The chemical problem at this site on a YdhR family protein from Bradyrhizobium is that greasy and charged groups sit side by side. The surface is mostly helical, with aromatic and aliphatic side chains interspersed among acids and bases. A binder has to cover the hydrophobic parts without burying a polar group that has no partner.

Target sequence: MITAVVRYKLPPQIDYAACREHFHKIAPDFREVTGLISKHFIWSENGWAGGVYQWERIEDAKAFYTGPWLEGIIQRYGMKPQIDFYEVFAVTDNTRGKIELFKETVASKWL

The binder is a 113-residue nanobody, starting from: QVQLQESGGGLVQAGGSLRLSCAASGNTPRLFLMGWYRQAPGKEREFVAAIYLSGVTDYADSVKGRFTISRDNAKNTVYLQMNSLKPEDTAVYYCASDTNGYWGQGTQVTVSS

Structure prediction before any mutation:
Amino acid sequence: MITAVVRYKLPPQIDYAACREHFHKIAPDFREVTGLISKHFIWSENGWAGGVYQWERIEDAKAFYTGPWLEGIIQRYGMKPQIDFYEVFAVTDNTRGKIELFKETVASKWL
Amino acid sequence: QVQLQESGGGLVQAGGSLRLSCAASGNTPRLFLMGWYRQAPGKEREFVAAIYLSGVTDYADSVKGRFTISRDNAKNTVYLQMNSLKPEDTAVYYCASDTNGYWGQGTQVTVSS
Repeated sequence: MITAVVRYKLPPQIDYAACREHFHKIAPDFREVTGLISKHFIWSENGWAGGVYQWERIEDAKAFYTGPWLEGIIQRYGMKPQIDFYEVFAVTDNTRGKIELFKETVASKWL
Repeated sequence: QVQLQESGGGLVQAGGSLRLSCAASGNTPRLFLMGWYRQAPGKEREFVAAIYLSGVTDYADSVKGRFTISRDNAKNTVYLQMNSLKPEDTAVYYCASDTNGYWGQGTQVTVSS
């Protein structure tokens, strides 16, 4: 499991309400993204926005972040997004009462 | 697996219009994000437009106001309506999808002055 943290600075014409409305409109579409476990669509009062993604595999994440989504982000926000990848070692899910421990060694280099 | 087929390219005079189509076929229910790229001779491939399943769009600055991307989800088809064409729009136009990284074979658009 891979966590990706994506961040970009909102340009002046995109305020809090416009950002939220856009995320609400596109969020259902992410059900169709191959290998995506979940995405939180996020906004910060410092004017940064983005998403926190949980991916099954790094290869699915790389394919997504290097395709048309990337170009759309650059056009919409006027900058390349900041993207950081994290290997997930454990998950505590208190809503479901579950603990997941990951023992798989990632053999391939990321990026 | 998804297969993409572009059509609608051709030769047109500056100021004219063309409509490109991209039909997706294969074993896929729907495509999350479909887009158009173009490549002129001796240049790198560049983004043109993309459309989400929801209908949300993104455009390159060079085509905003002249090109319109749309989709028909029932047909798994994406369209690019190109108006006010300029010689600078001359390129091979490629359809692309996020779900498999597949590119079509391209369709030539030539805009004469």

Nothing here has been made or tested; the structures and binding effects are all predictions. Numbering runs sequentially along each chain, with no antibody scheme.

In the starting model, the binder's CDR1 puts Phe32 against target Asp29, Phe30, Glu32, Val33 and Phe64, and Leu33 against target Pro68 and Trp69. CDR2 covers target Lys25, Ile26 and Asp29, and its Asp58 forms a salt bridge with target Arg76. Framework residues Tyr37 and Phe47 lie along target Pro68, Glu71 and Gln75. Each round alters the working design, meaning the best one so far.

## Round 1: Tyr52 to Ile

Benchmarked against the working design, the Tyr52 to Ile variant ranks far lower for predicted binding. This CDR2 tyrosine rests on target Ile26, while the isoleucine version has no reliable docked structure. Isoleucine is hydrophobic too, but probably cannot reproduce the reach and flat face of the ring.

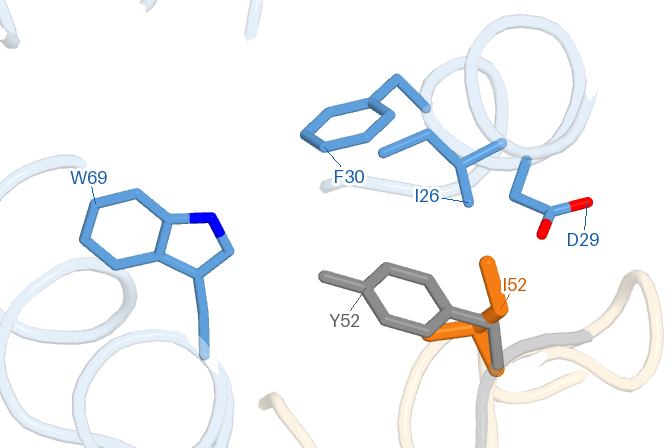
Tyr52 to Ile, laid onto the earlier pose near target Ile26, Asp29, Phe30 and Trp69, with the old side chain gray, the new one orange and target residues blue. Only one of the repeated predictions is pictured each time, with dashes for its possible hydrogen bonds; the text counts only contacts that most of the models share.

## Round 2: Val56 to Phe

The Val56 to Phe variant is predicted to be strongly affinity-lowering. In CDR2, the compact valine sits against target Lys25 and Ile26. With phenylalanine the model cannot settle on a binding mode, which suggests that a ring is too bulky beside this helix.

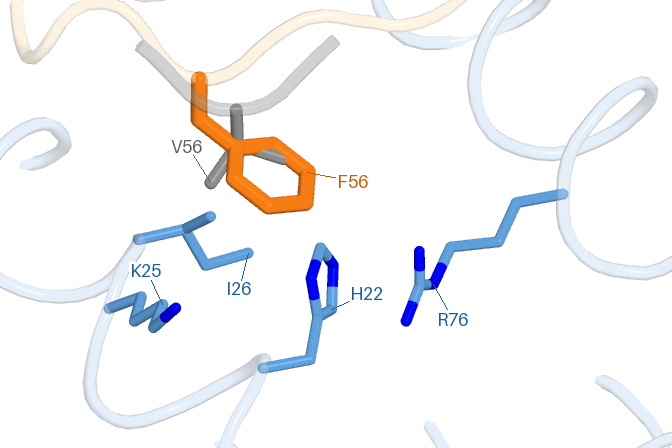
Val56 to Phe, with target His22, Lys25, Ile26 and Arg76.

## Round 3: Val56 to His

The Val56 to His form is expected to grip the target much less tightly. Valine's contacts with target Lys25 and Ile26 again give way to an uncertain placement. Since a polar ring fares as poorly as a greasy one, size or shape is the likelier problem.

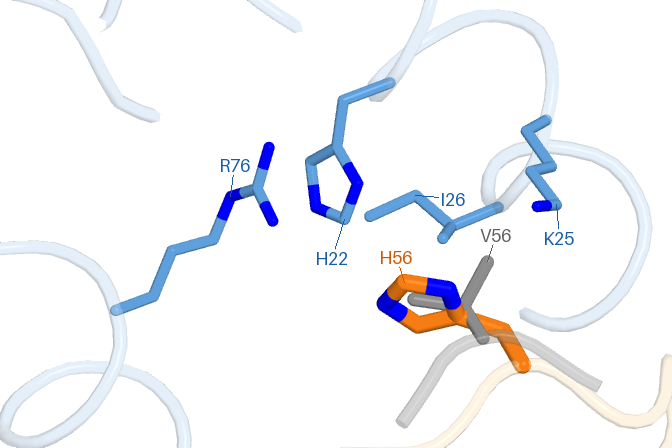
Val56 to His, with target His22, Lys25, Ile26 and Arg76.

## Round 4: Ser54 to Phe, Thr57 to Tyr, Tyr59 to His

Once these CDR2 changes are made, the modelled interaction is badly undermined. In the working design, Ser54 hydrogen bonds to target Asp29 through both backbone and side chain, the Thr57 backbone bonds to target Arg76, and Tyr59 grazes target Gln75. The variant docks unconvincingly. Losing the serine hydroxyl could matter, but these changes cannot be separated here.

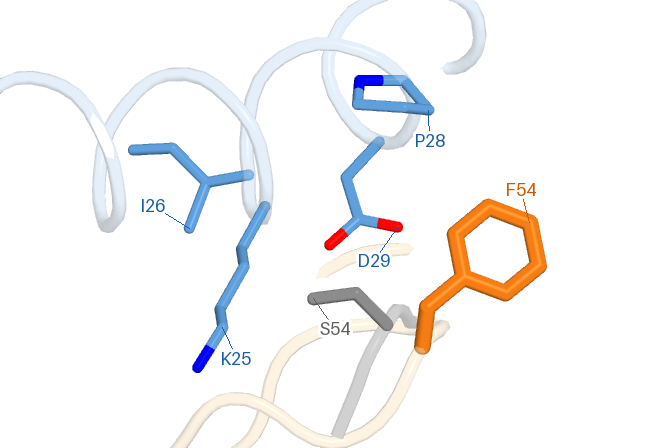
Ser54 to Phe, with target Lys25, Ile26, Pro28 and Asp29.

## Round 5: Leu33 to Tyr, Tyr52 to Gly, Asp98 to Ala

Compared with the working design, this combination ranks far lower for computed binding. It enlarges the CDR1 residue on target Pro68 and Trp69, removes the ring on target Ile26, and trims a CDR3 aspartate that only brushes target Phe64, Gly67 and Pro68. No dependable complex emerges, and no single change can be blamed. The starting sequence remains the working design.

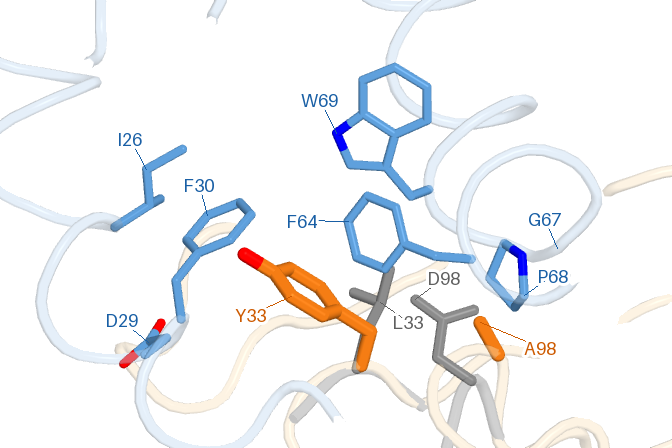
Leu33 to Tyr and Asp98 to Ala, laid onto the earlier pose near target Ile26, Asp29, Phe30, Phe64, Gly67, Pro68 and Trp69.

## Round 6: Leu53 to Pro

Leu53 to Pro is predicted to be affinity-enhancing, and it is carried forward. Both residues lie against target Asp29, but elsewhere the binder's Asp98 gains a hydrogen bond to the backbone of target Trp69. Proline restricts backbone rotation, so it may hold CDR2 in a shape that seats the whole nanobody better.

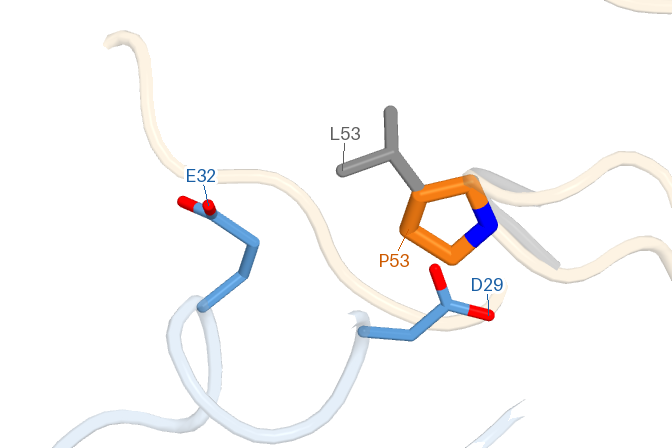
Leu53 to Pro, with target Asp29 and Glu32.

## Round 7: Tyr52 to Val

The Tyr52 to Val form is modelled as gripping far less tightly. In the updated working design, the tyrosine spans target Ile26, Asp29 and Phe30, whereas the valine variant has no trustworthy pose. As with isoleucine, a short branched side chain probably cannot cover that patch.

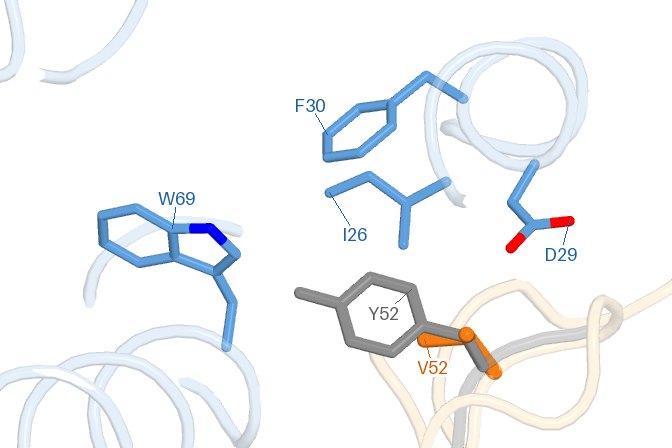
Tyr52 to Val, with target Ile26, Asp29, Phe30 and Trp69.

## Round 8: Phe32 to Tyr

With Phe32 changed to Tyr, the predicted interaction is severely weakened. The binder's phenylalanine nestles among target Asp29, Phe30, Glu32, Val33 and Phe64, and adding a hydroxyl leaves the docking unresolved. One possible reason is that the rigid ring has no room to grow at its tip.

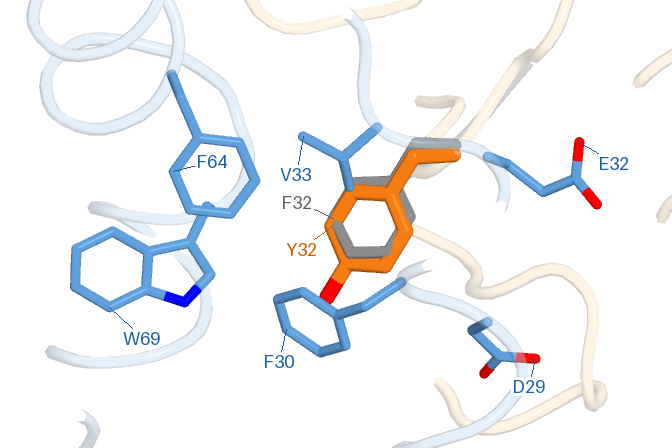
Binder Phe32 to Tyr, with target Asp29, Phe30, Glu32, Val33, Phe64 and Trp69.

## Round 9: Leu31 to Asp

Set against the working design, the Leu31 to Asp variant ranks far lower for predicted binding. This CDR1 leucine only skims target Glu32, and the aspartate makes no consistent contact, so the contacts don't explain a loss this large. Repulsion from the acidic target Asp29 and Glu32 is one possibility, and a disturbed loop is another.

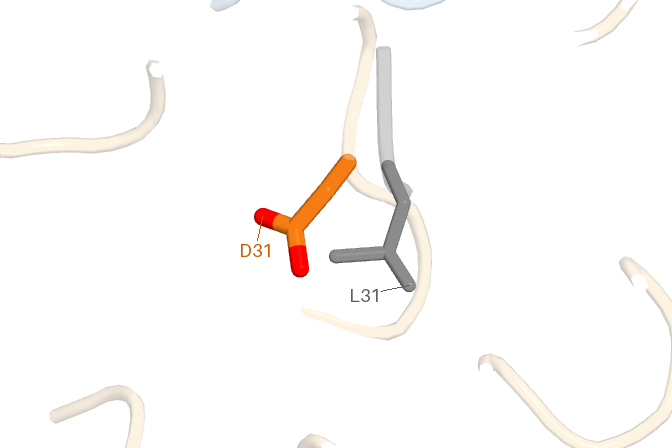
Leu31 to Asp, with no target residue close enough to be drawn.

## Round 10: Ser54 to Tyr

Ser54 to Tyr comes out of the calculation as sharply affinity-lowering. Serine's hydrogen bonding to target Asp29 gives way to a complex that cannot be placed with confidence. Tyrosine has a hydroxyl too, but much farther from the backbone. With the phenylalanine in round 4, this suggests that the CDR2 turn needs a small donor close to the carboxylate.

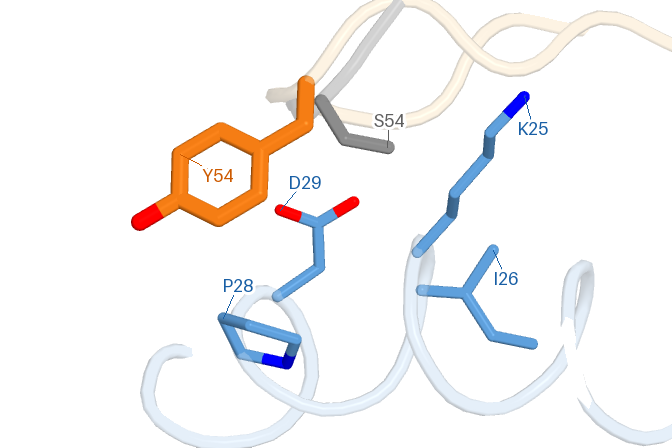
Ser54 to Tyr, with target Lys25, Ile26, Pro28 and Asp29.

## Round 11: Tyr52 to Phe

The Tyr52 to Phe form is expected to hold the target less tightly. Phenylalanine keeps the contacts with target Ile26, Asp29 and Phe30, and the loss is milder than with isoleucine or valine. The ring therefore seems to do much of the work, while the hydroxyl adds something that the contacts don't reveal.

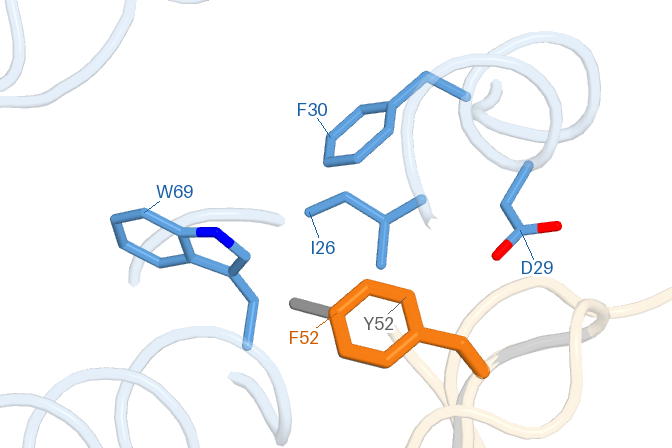
Tyr52 to Phe, with target Ile26, Asp29, Phe30 and Trp69.

## Round 12: Tyr52 to Trp, Pro53 to Leu, Asp98 to Asn

Once all three are in place, the computed interaction is greatly undermined. Trp52 keeps tyrosine's partners and also reaches target Trp69. Leu53 adds a backbone hydrogen bond to target Asp29, and Asn98 bonds to the backbone of target Phe64 as well as Trp69.

Meanwhile, the binder's Phe32 loses touch with target Phe30. The larger indole may be crowding it, though this round cannot isolate a cause. New contacts evidently do not guarantee a better fit.

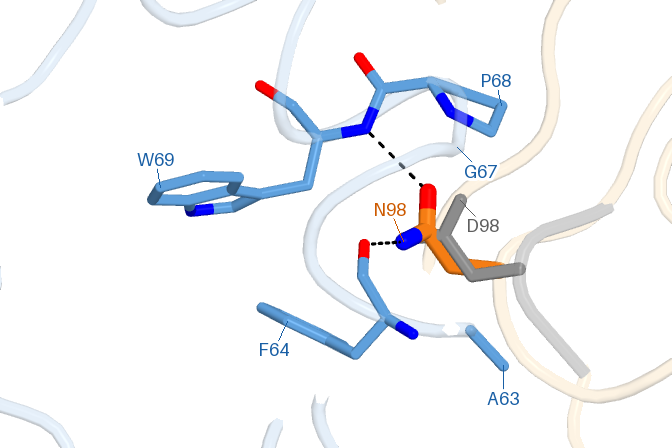
Asp98 to Asn, with target Ala63, Phe64, Gly67, Pro68 and Trp69.

## Round 13: Asp98 to Asn

Benchmarked against the working design, Asp98 to Asn alone ranks higher for predicted binding and is kept. Aspartate touches target Pro68 and Trp69 and hydrogen bonds to the Trp69 backbone. Asparagine gives up the Pro68 contact but keeps that bond and adds one to the target Phe64 backbone. The binder's Tyr37 also gains a bond to the backbone of target Gly67.

An amide can donate hydrogen bonds as well as accept them, and costs less to bury than a carboxylate, which plausibly suits this stretch of backbone. The loss in round 12 thus points to the other changes or to the combination.

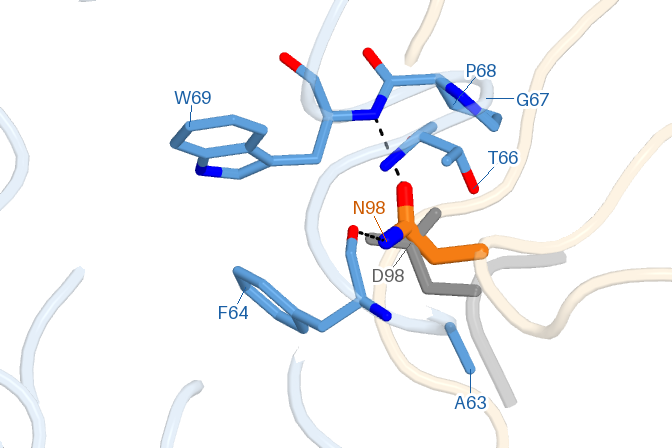
Asp98 to Asn, with target Ala63, Phe64, Thr66, Gly67, Pro68 and Trp69.

## Round 14: Leu33 to Val, Pro53 to Leu, Asn100 to Lys

This set of changes is predicted to be affinity-lowering. The binder's Val33 still meets target Pro68 and Trp69, Leu53 touches target Glu32 as well as Asp29, and Lys100 in CDR3 leans on target Ala63, which asparagine hardly reaches. The contacts show no obvious defect. Giving up proline would fit round 6, but the smaller valine or the new charge could also contribute.

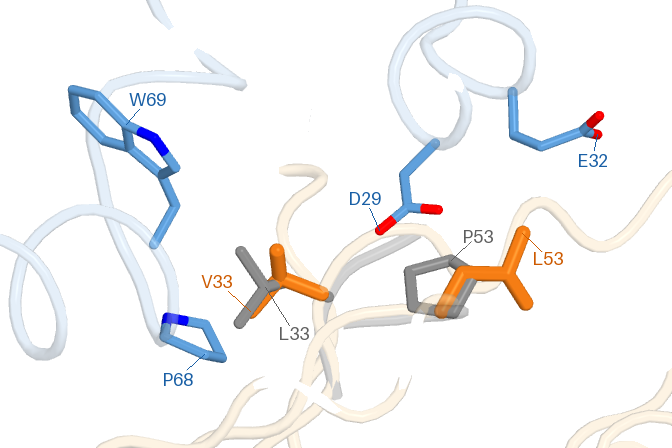
Binder Leu33 to Val and Pro53 to Leu, with target Asp29, Glu32, Pro68 and Trp69.

## Round 15: Phe32 to Gln, Leu33 to Ile, Tyr59 to Thr

This form is predicted to grip the target more tightly, and all three changes enter the working design. The binder's Gln32 retains only target Val33, letting go of Asp29, Phe30 and Phe64. Next door, Ile33 picks up target Phe64 while holding Pro68 and Trp69. Thr59 makes the same backbone hydrogen bond to target Gln75 that tyrosine has by this stage.

Isoleucine may cover part of what the phenyl ring vacates, and flexible glutamine may avoid the crowding suspected for tyrosine in round 8. The gain belongs to the set, since none of these changes is tried alone.

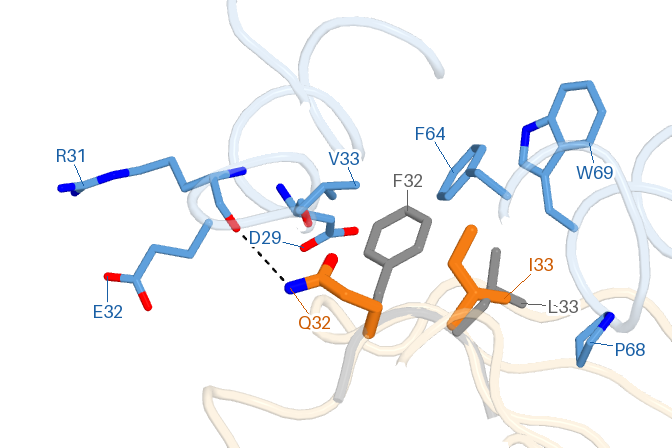
Binder Phe32 to Gln and Leu33 to Ile, with target Asp29, Arg31, Glu32, Val33, Phe64, Pro68 and Trp69.

## Round 16: Tyr102 to Gln

After Tyr102 is changed to Gln, the modelled interaction is essentially preserved. Neither side chain at this CDR3 position has a lasting contact with the target, which probably explains the indifference. The working design keeps its tyrosine.

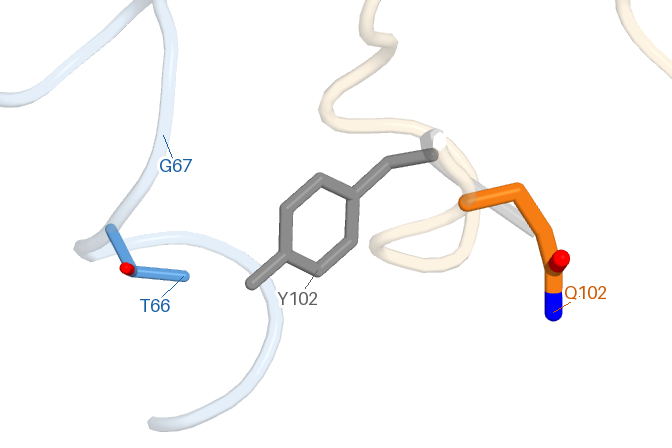
Tyr102 to Gln, with target Thr66 and Gly67.

## What the predictions favor

The best design overall comes from round 15 and carries Phe32 to Gln, Leu33 to Ile, Leu53 to Pro, Tyr59 to Thr and Asp98 to Asn. It ranks far above the start for predicted binding, with a confidently modelled interface.

Final sequence: QVQLQESGGGLVQAGGSLRLSCAASGNTPRLQIMGWYRQAPGKEREFVAAIYPSGVTDTADSVKGRFTISRDNAKNTVYLQMNSLKPEDTAVYYCASNTNGYWGQGTQVTVSS

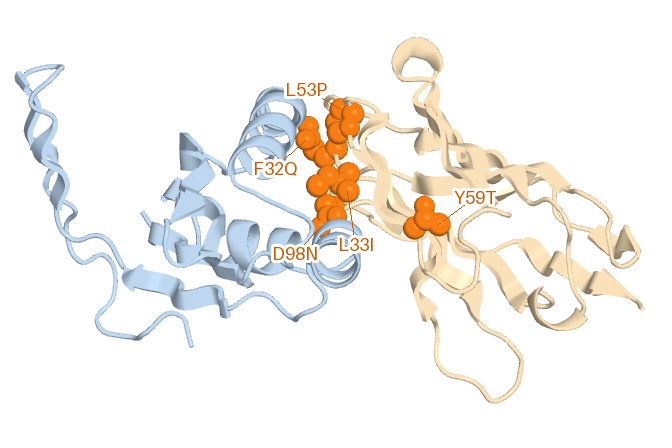
The whole final complex, with the target pale blue, the binder pale orange and side chains that differ from the start as orange spheres.

In CDR2, the predictions favor a tyrosine at 52 across target Ile26, Asp29 and Phe30, followed by proline at 53. They also favor a small hydrogen bond donor at 54 for target Asp29, and a compact hydrophobe at 56 against target Lys25 and Ile26. The binder's Asp58 pairs with target Arg76, while Phe47, Thr59 and Asp61 meet target Gln75, although Asp58, Phe47 and Asp61 are never varied.

Around target Phe64, Pro68 and Trp69, the favored arrangement is a medium-sized aliphatic residue at binder position 33 and a neutral amide at 98. In the final model, Asn98 hydrogen bonds to the backbone of target Phe64, Thr66 and Trp69, with Tyr37, Ala50 and Ala96 gathered around target Pro68. Binder position 32 can do without a ring, at least alongside Ile33 and Thr59.

The changes to avoid, on these predictions, are rings at binder positions 54 and 56, short branched residues or loss of the hydroxyl at 52, tyrosine at 32 and aspartate at 31.